Researcher: The target is a bacterial ACT domain-containing protein.

Target sequence: MAKAKKAKQLFFMIPDKAGLLDTVTAALAAAKVNISAICAYGMNRQATFMMTTSSNAKAKKALAKDKIRAKEYDVIVVEMSNKPGALQKVARRIGEAKINIKYMYGTPGAGKSATCVFSTSNDAKAIRLINK

Starting binder sequence: SIEKVFKILEELLEKLKKEREKSGKPGFLSFLLIKLSPNNYLIVLTINGKEAYLIFIREVDGKFKIRVEKQTSIFRVKS

Co-folded model of the target and the binder:
């Protein structure tokens, strides 16, 4: 059974270079901030990071020490079963309601559940549809 | 359509999971799906936090055109 809630995602883009994922995750770990979901990639000489954390305030402060200015964006966090098709089922519910998915990311869990983050054209409606 | 792209994503994730289990190297996998513009999508698959595949999907006249790029720089542990 999927469960959705509102959240604030951290977002930043910085020049791409070797080891950035390690640098960013180490900075948050040193500040005792847990990362609940993360996506990072390099494209066009820029590295993009998107994540949800246990404390965005602490994360932003820690990142600022490395001269990284993170912004917050509204997203929804969806907990779902780690069964085949669970992700497609959630996406189908959102799509059938004509809600655009701008992006989503997540980590397939090794256990019973997985956490995914969605950015949609109507987060409040998406939450209601998923929680039905 | 984004529904078909989600199907591609799930199939890729399942395939990678099985392949890594067979090799005895189960690892941390993460994914991103982003709609760049109408009919243009990016899938990013991160493997063990050490490499990623950028999969560009364009839907043209009902057909999918797919391009794959491997990316390692930001994931490489700096020595």
């Amino acid at each position: 059974m999927a469960k959705a809630k509102k959240a604030k995602q951290l977002f930043f883009m910085i020049p791409d270079k070797a080891g950035l994922l390690d640098t960013v995750t180490a900075a948050l770990a040193a500040a005792k901030v847990n990362i609940s979901a993360i996506c990072a990639y390099g494209m066009n000489r820029q590295a993009t990071f998107m994540m949800t954390t246990s404390s965005n305030a602490k994360a932003k402060k820690a990142l600022a020490k490395d001269k990284i200015r993170a912004k917050e964006y509204d997203v929804i966090v969806v907990e779902m079963s780690n069964k085949p098709g669970a992700l497609q089922k959630v996406a189908r519910r959102i799509g059938e309601a004509k809600i655009n998915i701008k992006y989503m990311y997540g980590t397939p869990g090794a256990g019973k559940s997985a956490t995914c983050v969605f950015s949609t054209s109507n987060d409040a409606k998406a939450i209601r549809l998923i929680n039905k | 359509s984004i529904e078909k792209v989600f199907k591609i994503l799930e199939e890729l994730l399942e395939k990678l999971k099985k392949e890594r289990e067979k090799s005895g190297k189960p690892g941390f996998l993460s994914f991103l799906l982003i709609k760049l513009s109408p009919n243009n999508y990016l899938i990013v698959l991160t493997i063990n936090g050490k490499e990623a595949y950028l999969i560009f999907i364009r839907e043209v006249d009902g057909k999918f055109k797919i391009r794959v790029e491997k990316q390692t720089s930001i994931f490489r542990v700096k020595s």

Nothing here is measured; all structures and effects on binding are a model's predictions.

The first step puts tyrosine in place of the binder's Phe75, a loop residue resting on target Leu21. Does that improve predicted binding?

Modeller: No, it is neither better nor worse. Tyrosine keeps the Leu21 contact and adds a hydrogen bond to the backbone of target Ala40, which may only repay the cost of taking its hydroxyl out of water. The starting design remains the template, the best design so far, on which each step builds.

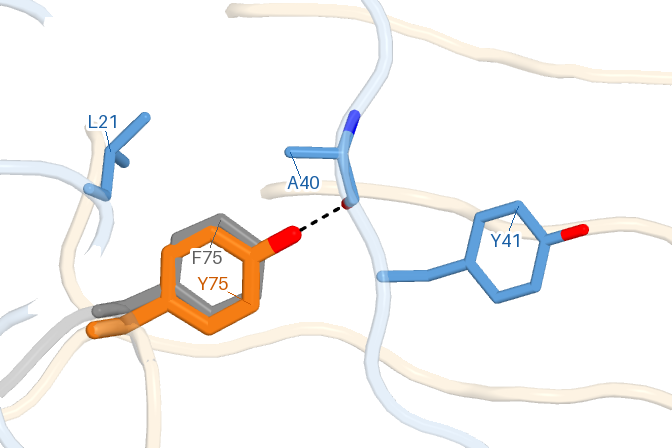
Tyrosine (orange) in place of Phe75 (gray), with target Leu21, Ala40 and Tyr41 in blue. Throughout, dashed lines are the polar contacts of just the one model drawn; the text goes by what most predictions agree on, which may be fewer bonds.

Researcher: Leu13, in the binder's first helix, grazes target Pro108. Would lysine in its place hurt the modelled grip?

Modeller: No, binding is expected to hold steady, and the template stays. Lysine just brushes target Leu87. Binder Glu10 loses touch with target Gln88, and binder Phe31 with Pro108, at no evident cost.

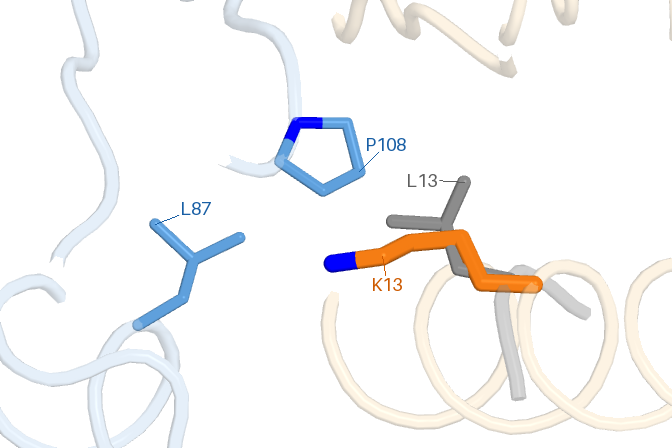
Lysine in place of Leu13, with target Leu87 and Pro108.

Researcher: Leu32, on the binder's first strand, lies against target Cys39, Tyr41, Met50 and Tyr105, while loop residue Arg76 shares a backbone hydrogen bond with target Gly19. How would you categorise tyrosine in place of Leu32 together with serine in place of Arg76?

Modeller: As affinity-reducing in the prediction, so neither is kept. Tyrosine retains leucine's partners and adds target Tyr103, while serine loses the bond to Gly19. Crowding by the ring or a loosened loop could be responsible.

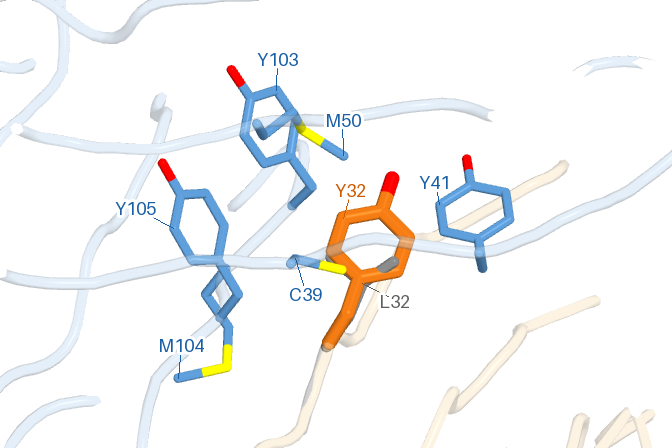
Tyrosine in place of Leu32, with target Cys39, Tyr41, Met50, Tyr103 and Tyr105.

Researcher: Is asparagine in place of Leu32, alone against that same patch, a neutral change?

Modeller: No, it is predicted to be detrimental and is dropped. Asparagine keeps target Cys39 and Tyr105 but loses Tyr41 and Met50, although binder Ile34 now reaches Tyr41. A polar amide probably sits poorly on this largely hydrophobic surface.

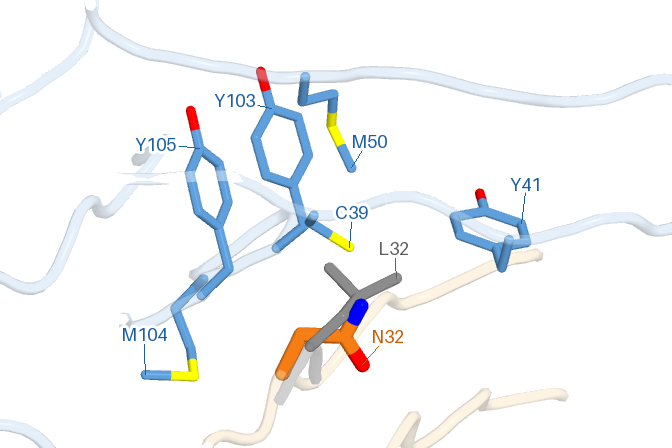
Asparagine in place of Leu32, with target Cys39, Tyr41, Met50 and Tyr105.

Researcher: Glu10, in the binder's helix, nestles against target Gly85, Leu87 and Gln88, hydrogen bonding to the backbone of the latter two. Gln71, on its fourth strand, touches target Gly42. Might glycine in place of Glu10, with proline in place of Gln71, make a weaker binder?

Modeller: Yes, a far weaker one in the prediction, and the pair is discarded. The model cannot place this binder reliably, so there are no contacts to interpret. Glycine removes the carboxylate and can destabilise a helix, and proline can disrupt a strand; either could contribute.

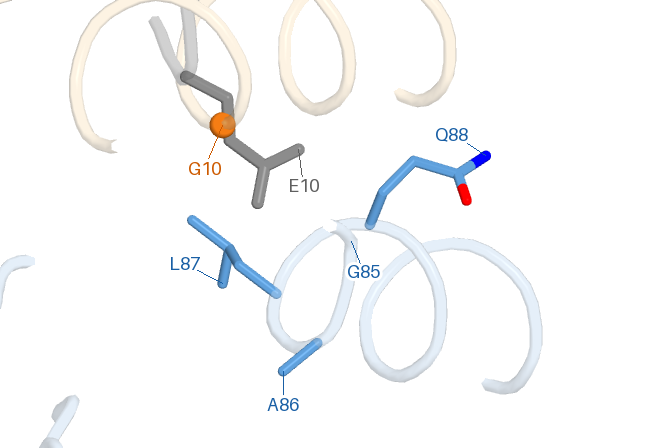
Glycine in place of Glu10, with target Gly85, Ala86, Leu87 and Gln88.

Researcher: Take lysine in place of that same Glu10, plus isoleucine in place of binder Leu29, which skims target Thr107 and Pro108 from the first strand. Is that an improvement?

Modeller: No, a predicted regression, so the template stands. Isoleucine skims the same residues, but lysine finds no lasting contact. Glutamate probably suits the start of this target helix, where exposed backbone NH groups favor a negative charge, though neither step changes Glu10 alone.

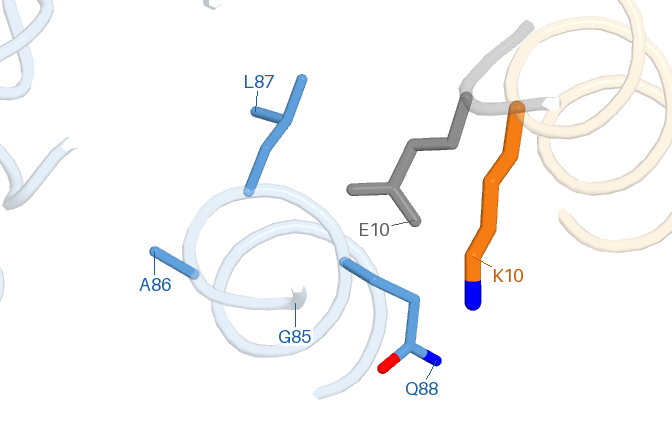
Lysine in place of Glu10, with target Gly85, Ala86, Leu87 and Gln88.

Researcher: Back to binder Leu32, against target Cys39, Tyr41, Met50 and Tyr105. Would glycine in its place hurt the grip?

Modeller: No, predicted binding improves greatly, and this becomes the template. Glycine itself hardly touches the target, but binder Ile34 now meets target Tyr41 and Met50, and binder Val44 meets Cys39. Having no side chain here may let the surrounding sheet settle closer than leucine, tyrosine or asparagine allows.

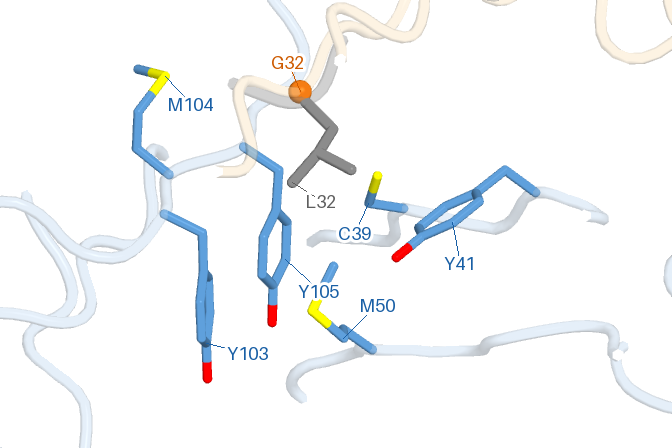
Glycine in place of Leu32, with target Cys39, Tyr41, Met50 and Tyr105.

Researcher: Binder Ile74, in a loop, makes backbone hydrogen bonds with target Leu20 and Leu21 and leans on Leu20, Ala40 and Tyr41. Does leucine in its place enhance affinity, reduce it or leave it alone?

Modeller: It is computed to be affinity-neutral and is not adopted. The Ala40 contact goes, but the rest survive, suggesting that a similar hydrophobic side chain suffices.

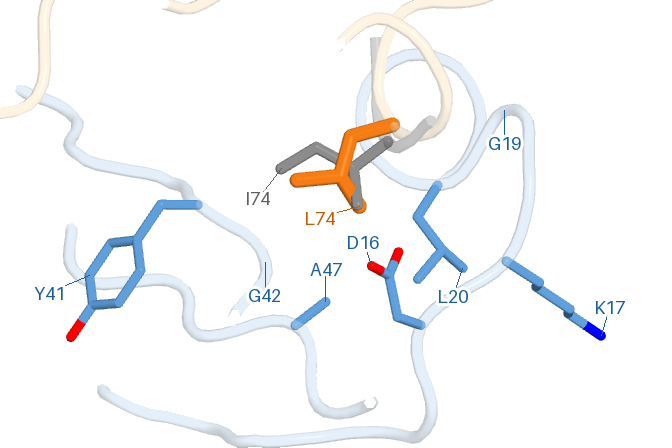
Leucine in place of Ile74, with target Gly19, Leu20 and Tyr41.

Researcher: Lys17 of the binder's helix only just reaches target Asn82. Is alanine in its place neutral for binding?

Modeller: Yes, neutral in the model, leaving the template unchanged. Alanine has no persistent contact, and lysine apparently contributes little.

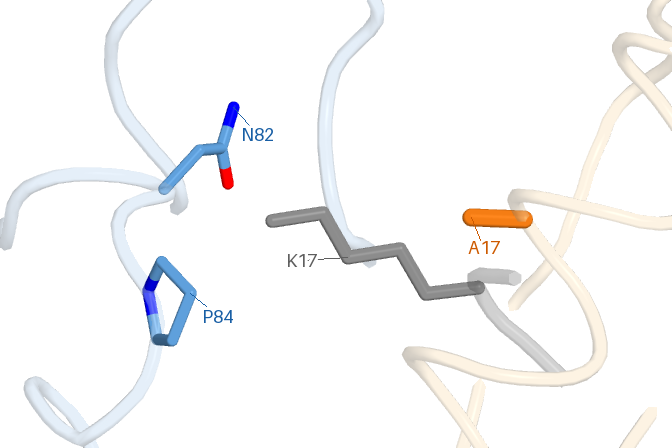
Alanine in place of binder Lys17, with target Asn82 and Pro84.

Researcher: This step puts glutamate in place of binder Lys4, a helix residue with no regular target partner, and tyrosine in place of binder Leu33, which touches target Met104 and pairs with its backbone. I wonder whether that makes a weaker binder.

Modeller: Not weaker, just equivalent as predicted, and neither is carried forward. Tyrosine preserves the strand pairing and adds target Ile101 and Tyr103, while binder Ile2 loses Ile101. Gains and losses may cancel.

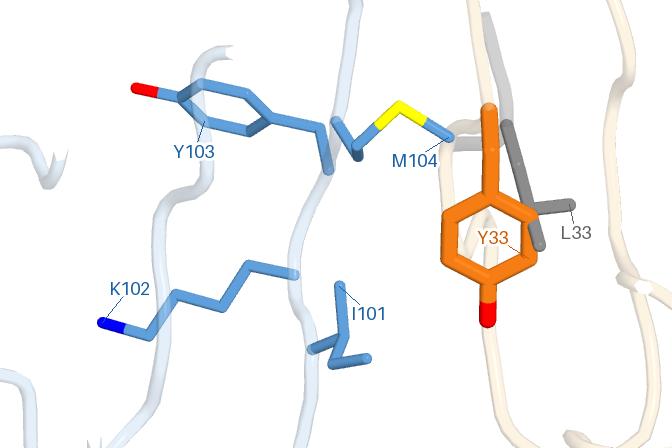
Tyrosine in place of Leu33, with target Ile101, Lys102, Tyr103 and Met104.

Researcher: What about arginine in place of binder Lys17, near target Asn82, with alanine in place of Leu33, against target Met104? Does binding improve?

Modeller: No, predicted binding is about the same, so the template holds. Arginine hydrogen bonds to the Asn82 backbone, and alanine keeps both interactions with Met104. With small and large residues tolerated, position 33 seems to work mainly through its backbone.

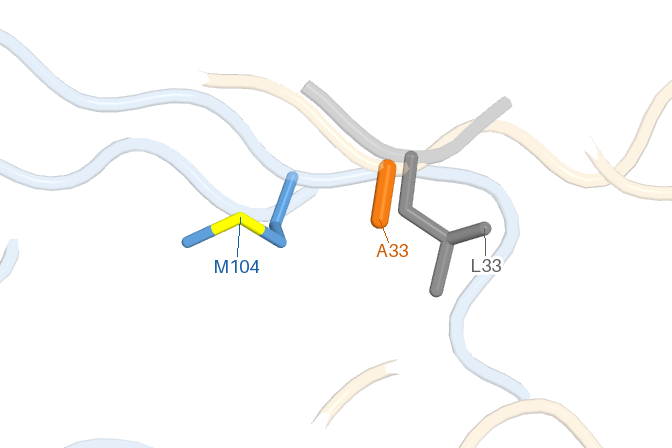
Alanine in place of Leu33, with target Met104.

Researcher: Further along that strand, binder Lys35 pairs its backbone with target Lys102. Would aspartate in its place loosen the grip?

Modeller: No, modelled binding holds steady, and the template keeps lysine. Aspartate maintains the pairing and rests against Lys102, while binder Ile34 loses target Met50. The opposite charges form no salt bridge, so again the backbone probably matters most.

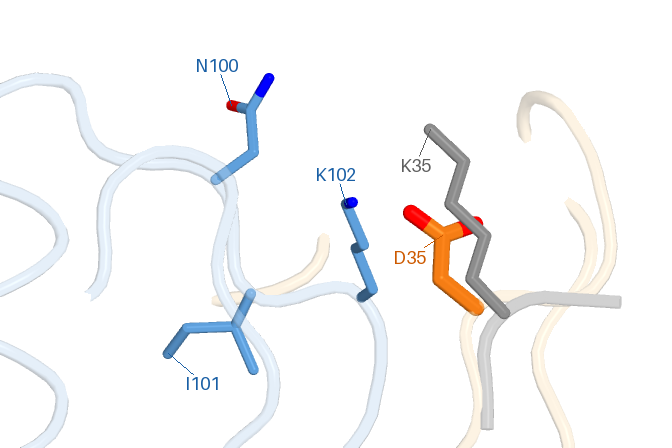
Aspartate in place of Lys35, with target Asn100, Ile101 and Lys102.

Researcher: Thr46, on the binder's second strand, has no stable contact with the target. Categorise isoleucine in its place.

Modeller: Affinity-enhancing, by prediction, and it joins Gly32 in the template. Isoleucine reaches target Ala40, and binder Ser30 gains a hydrogen bond to the backbone of target Ile38, although Ile34 loses target Met50. The larger nonpolar side chain likely fills a gap while keeping the branched shape that suits strands.

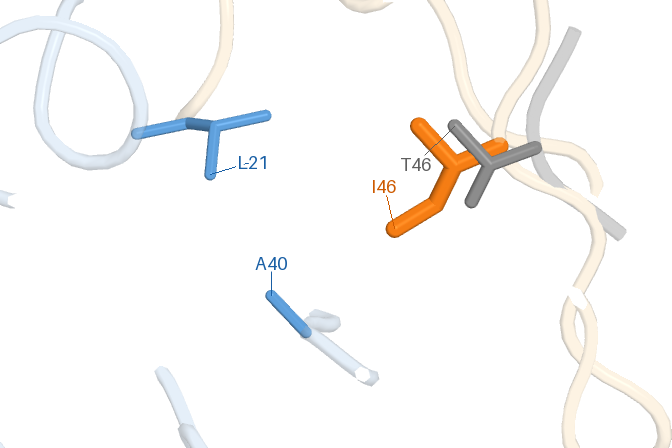
Isoleucine in place of Thr46, with target Leu21 and Ala40.

Researcher: Binder Ser73, in a loop, hydrogen bonds to target Asp16 and makes backbone bonds with Ala18 and Gly19. Is leucine in its place a neutral substitution?

Modeller: Yes, it is predicted to be neutral and is not kept. Of those bonds only the one to Gly19 remains, and binder Arg76 loses its own bond to that residue. The contacts do not explain why this costs so little.

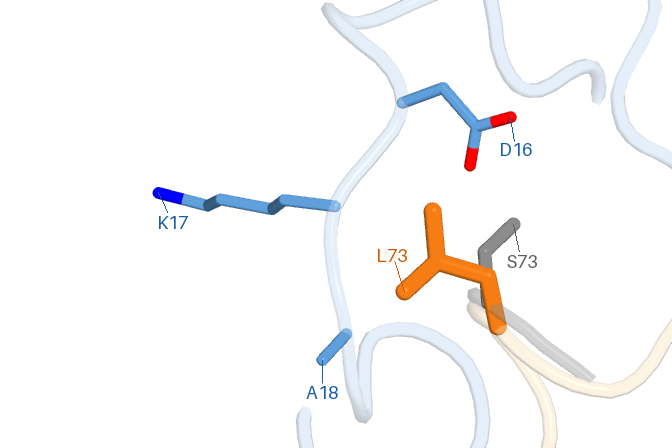
Leucine in place of Ser73, with target Asp16, Lys17 and Ala18.

Researcher: In the binder's loops, Gly27 has no consistent target contact and Gly49 lightly touches target Leu21. Could you tell me whether proline in place of Gly27, with serine in place of Gly49, weakens the binder?

Modeller: It is predicted to bind more strongly, in fact, and both enter the template. Proline only grazes target Pro108, and serine target Asp22. Elsewhere, binder Phe28 shifts from target Thr107 to Pro108, which binder Leu29 and Phe31 release; Ser30 settles against target Ile38; and Glu10 gains a hydrogen bond to target Gln88. Replacing flexible glycines may steady the loops, but neither substitution can be credited alone.

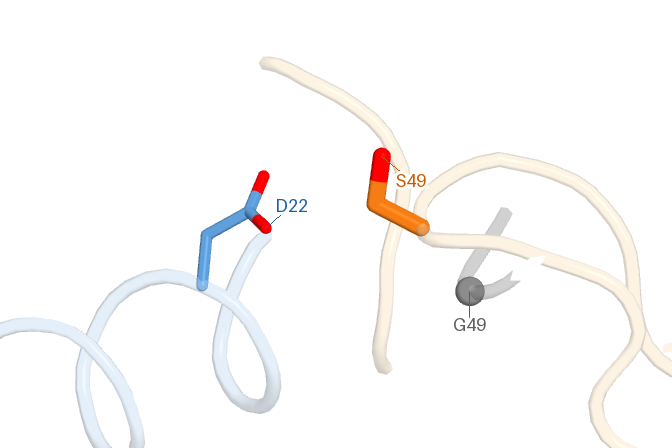
Serine in place of Gly49, with target Asp22.

Researcher: On this template, Ile74 lies against target Ala40 and Tyr41, with backbone bonds to Leu20 and Leu21. Does leucine in its place bring an improvement here?

Modeller: No, computed binding is neither better nor worse, so isoleucine stays. Leucine adds packing with target Leu20 and Phe49 and a backbone bond with Gly19, yet either side chain appears adequate. More contacts need not mean a better design.

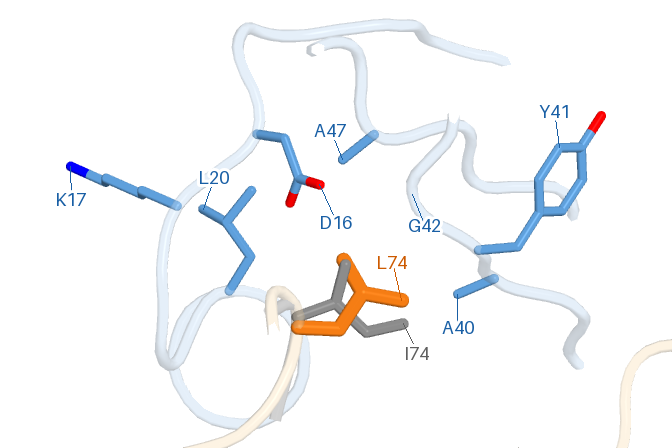
Leucine in place of Ile74, with target Leu20, Ala40 and Tyr41.

Researcher: Which design is best overall?

Modeller: The one with proline in place of Gly27, glycine in place of Leu32, isoleucine in place of Thr46 and serine in place of Gly49. It is predicted to bind far better than the start, with a confidently modelled interface.

Final sequence: SIEKVFKILEELLEKLKKEREKSGKPPFLSFGLIKLSPNNYLIVLIINSKEAYLIFIREVDGKFKIRVEKQTSIFRVKS

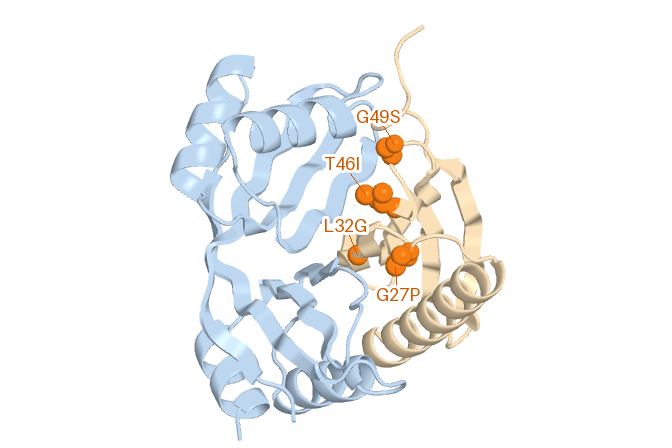
The final complex, with the target pale blue, the binder pale orange and the substituted side chains as orange spheres.

Researcher: What does this target want from a binder?

Modeller: The predictions favor a strand whose backbone, at binder positions 31, 33 and 35, pairs with target Gly106, Met104 and Lys102. Side chains can vary at 33 and 35, but glycine does best of those tried at 32. Around it, hydrophobic Ile34, Val44 and Ile46 cover target Cys39, Ala40 and Tyr41.

On the binder's helix, Glu10 appears valuable for meeting the target backbone from Gly85 to Gln88. Phe6 lies against target Leu87 and Met104, and Glu3 forms a salt bridge with target Arg92, though neither is varied here. In the loops, the predictions favor Pro27 with Ser49, and accept isoleucine or leucine at 74 and phenylalanine or tyrosine at 75, beside target Leu20 and Leu21.

They argue against asparagine at 32. Less certainly, because the substitutions come in pairs, they also argue against a bulky ring there, proline at 71, and giving up the carboxylate at 10.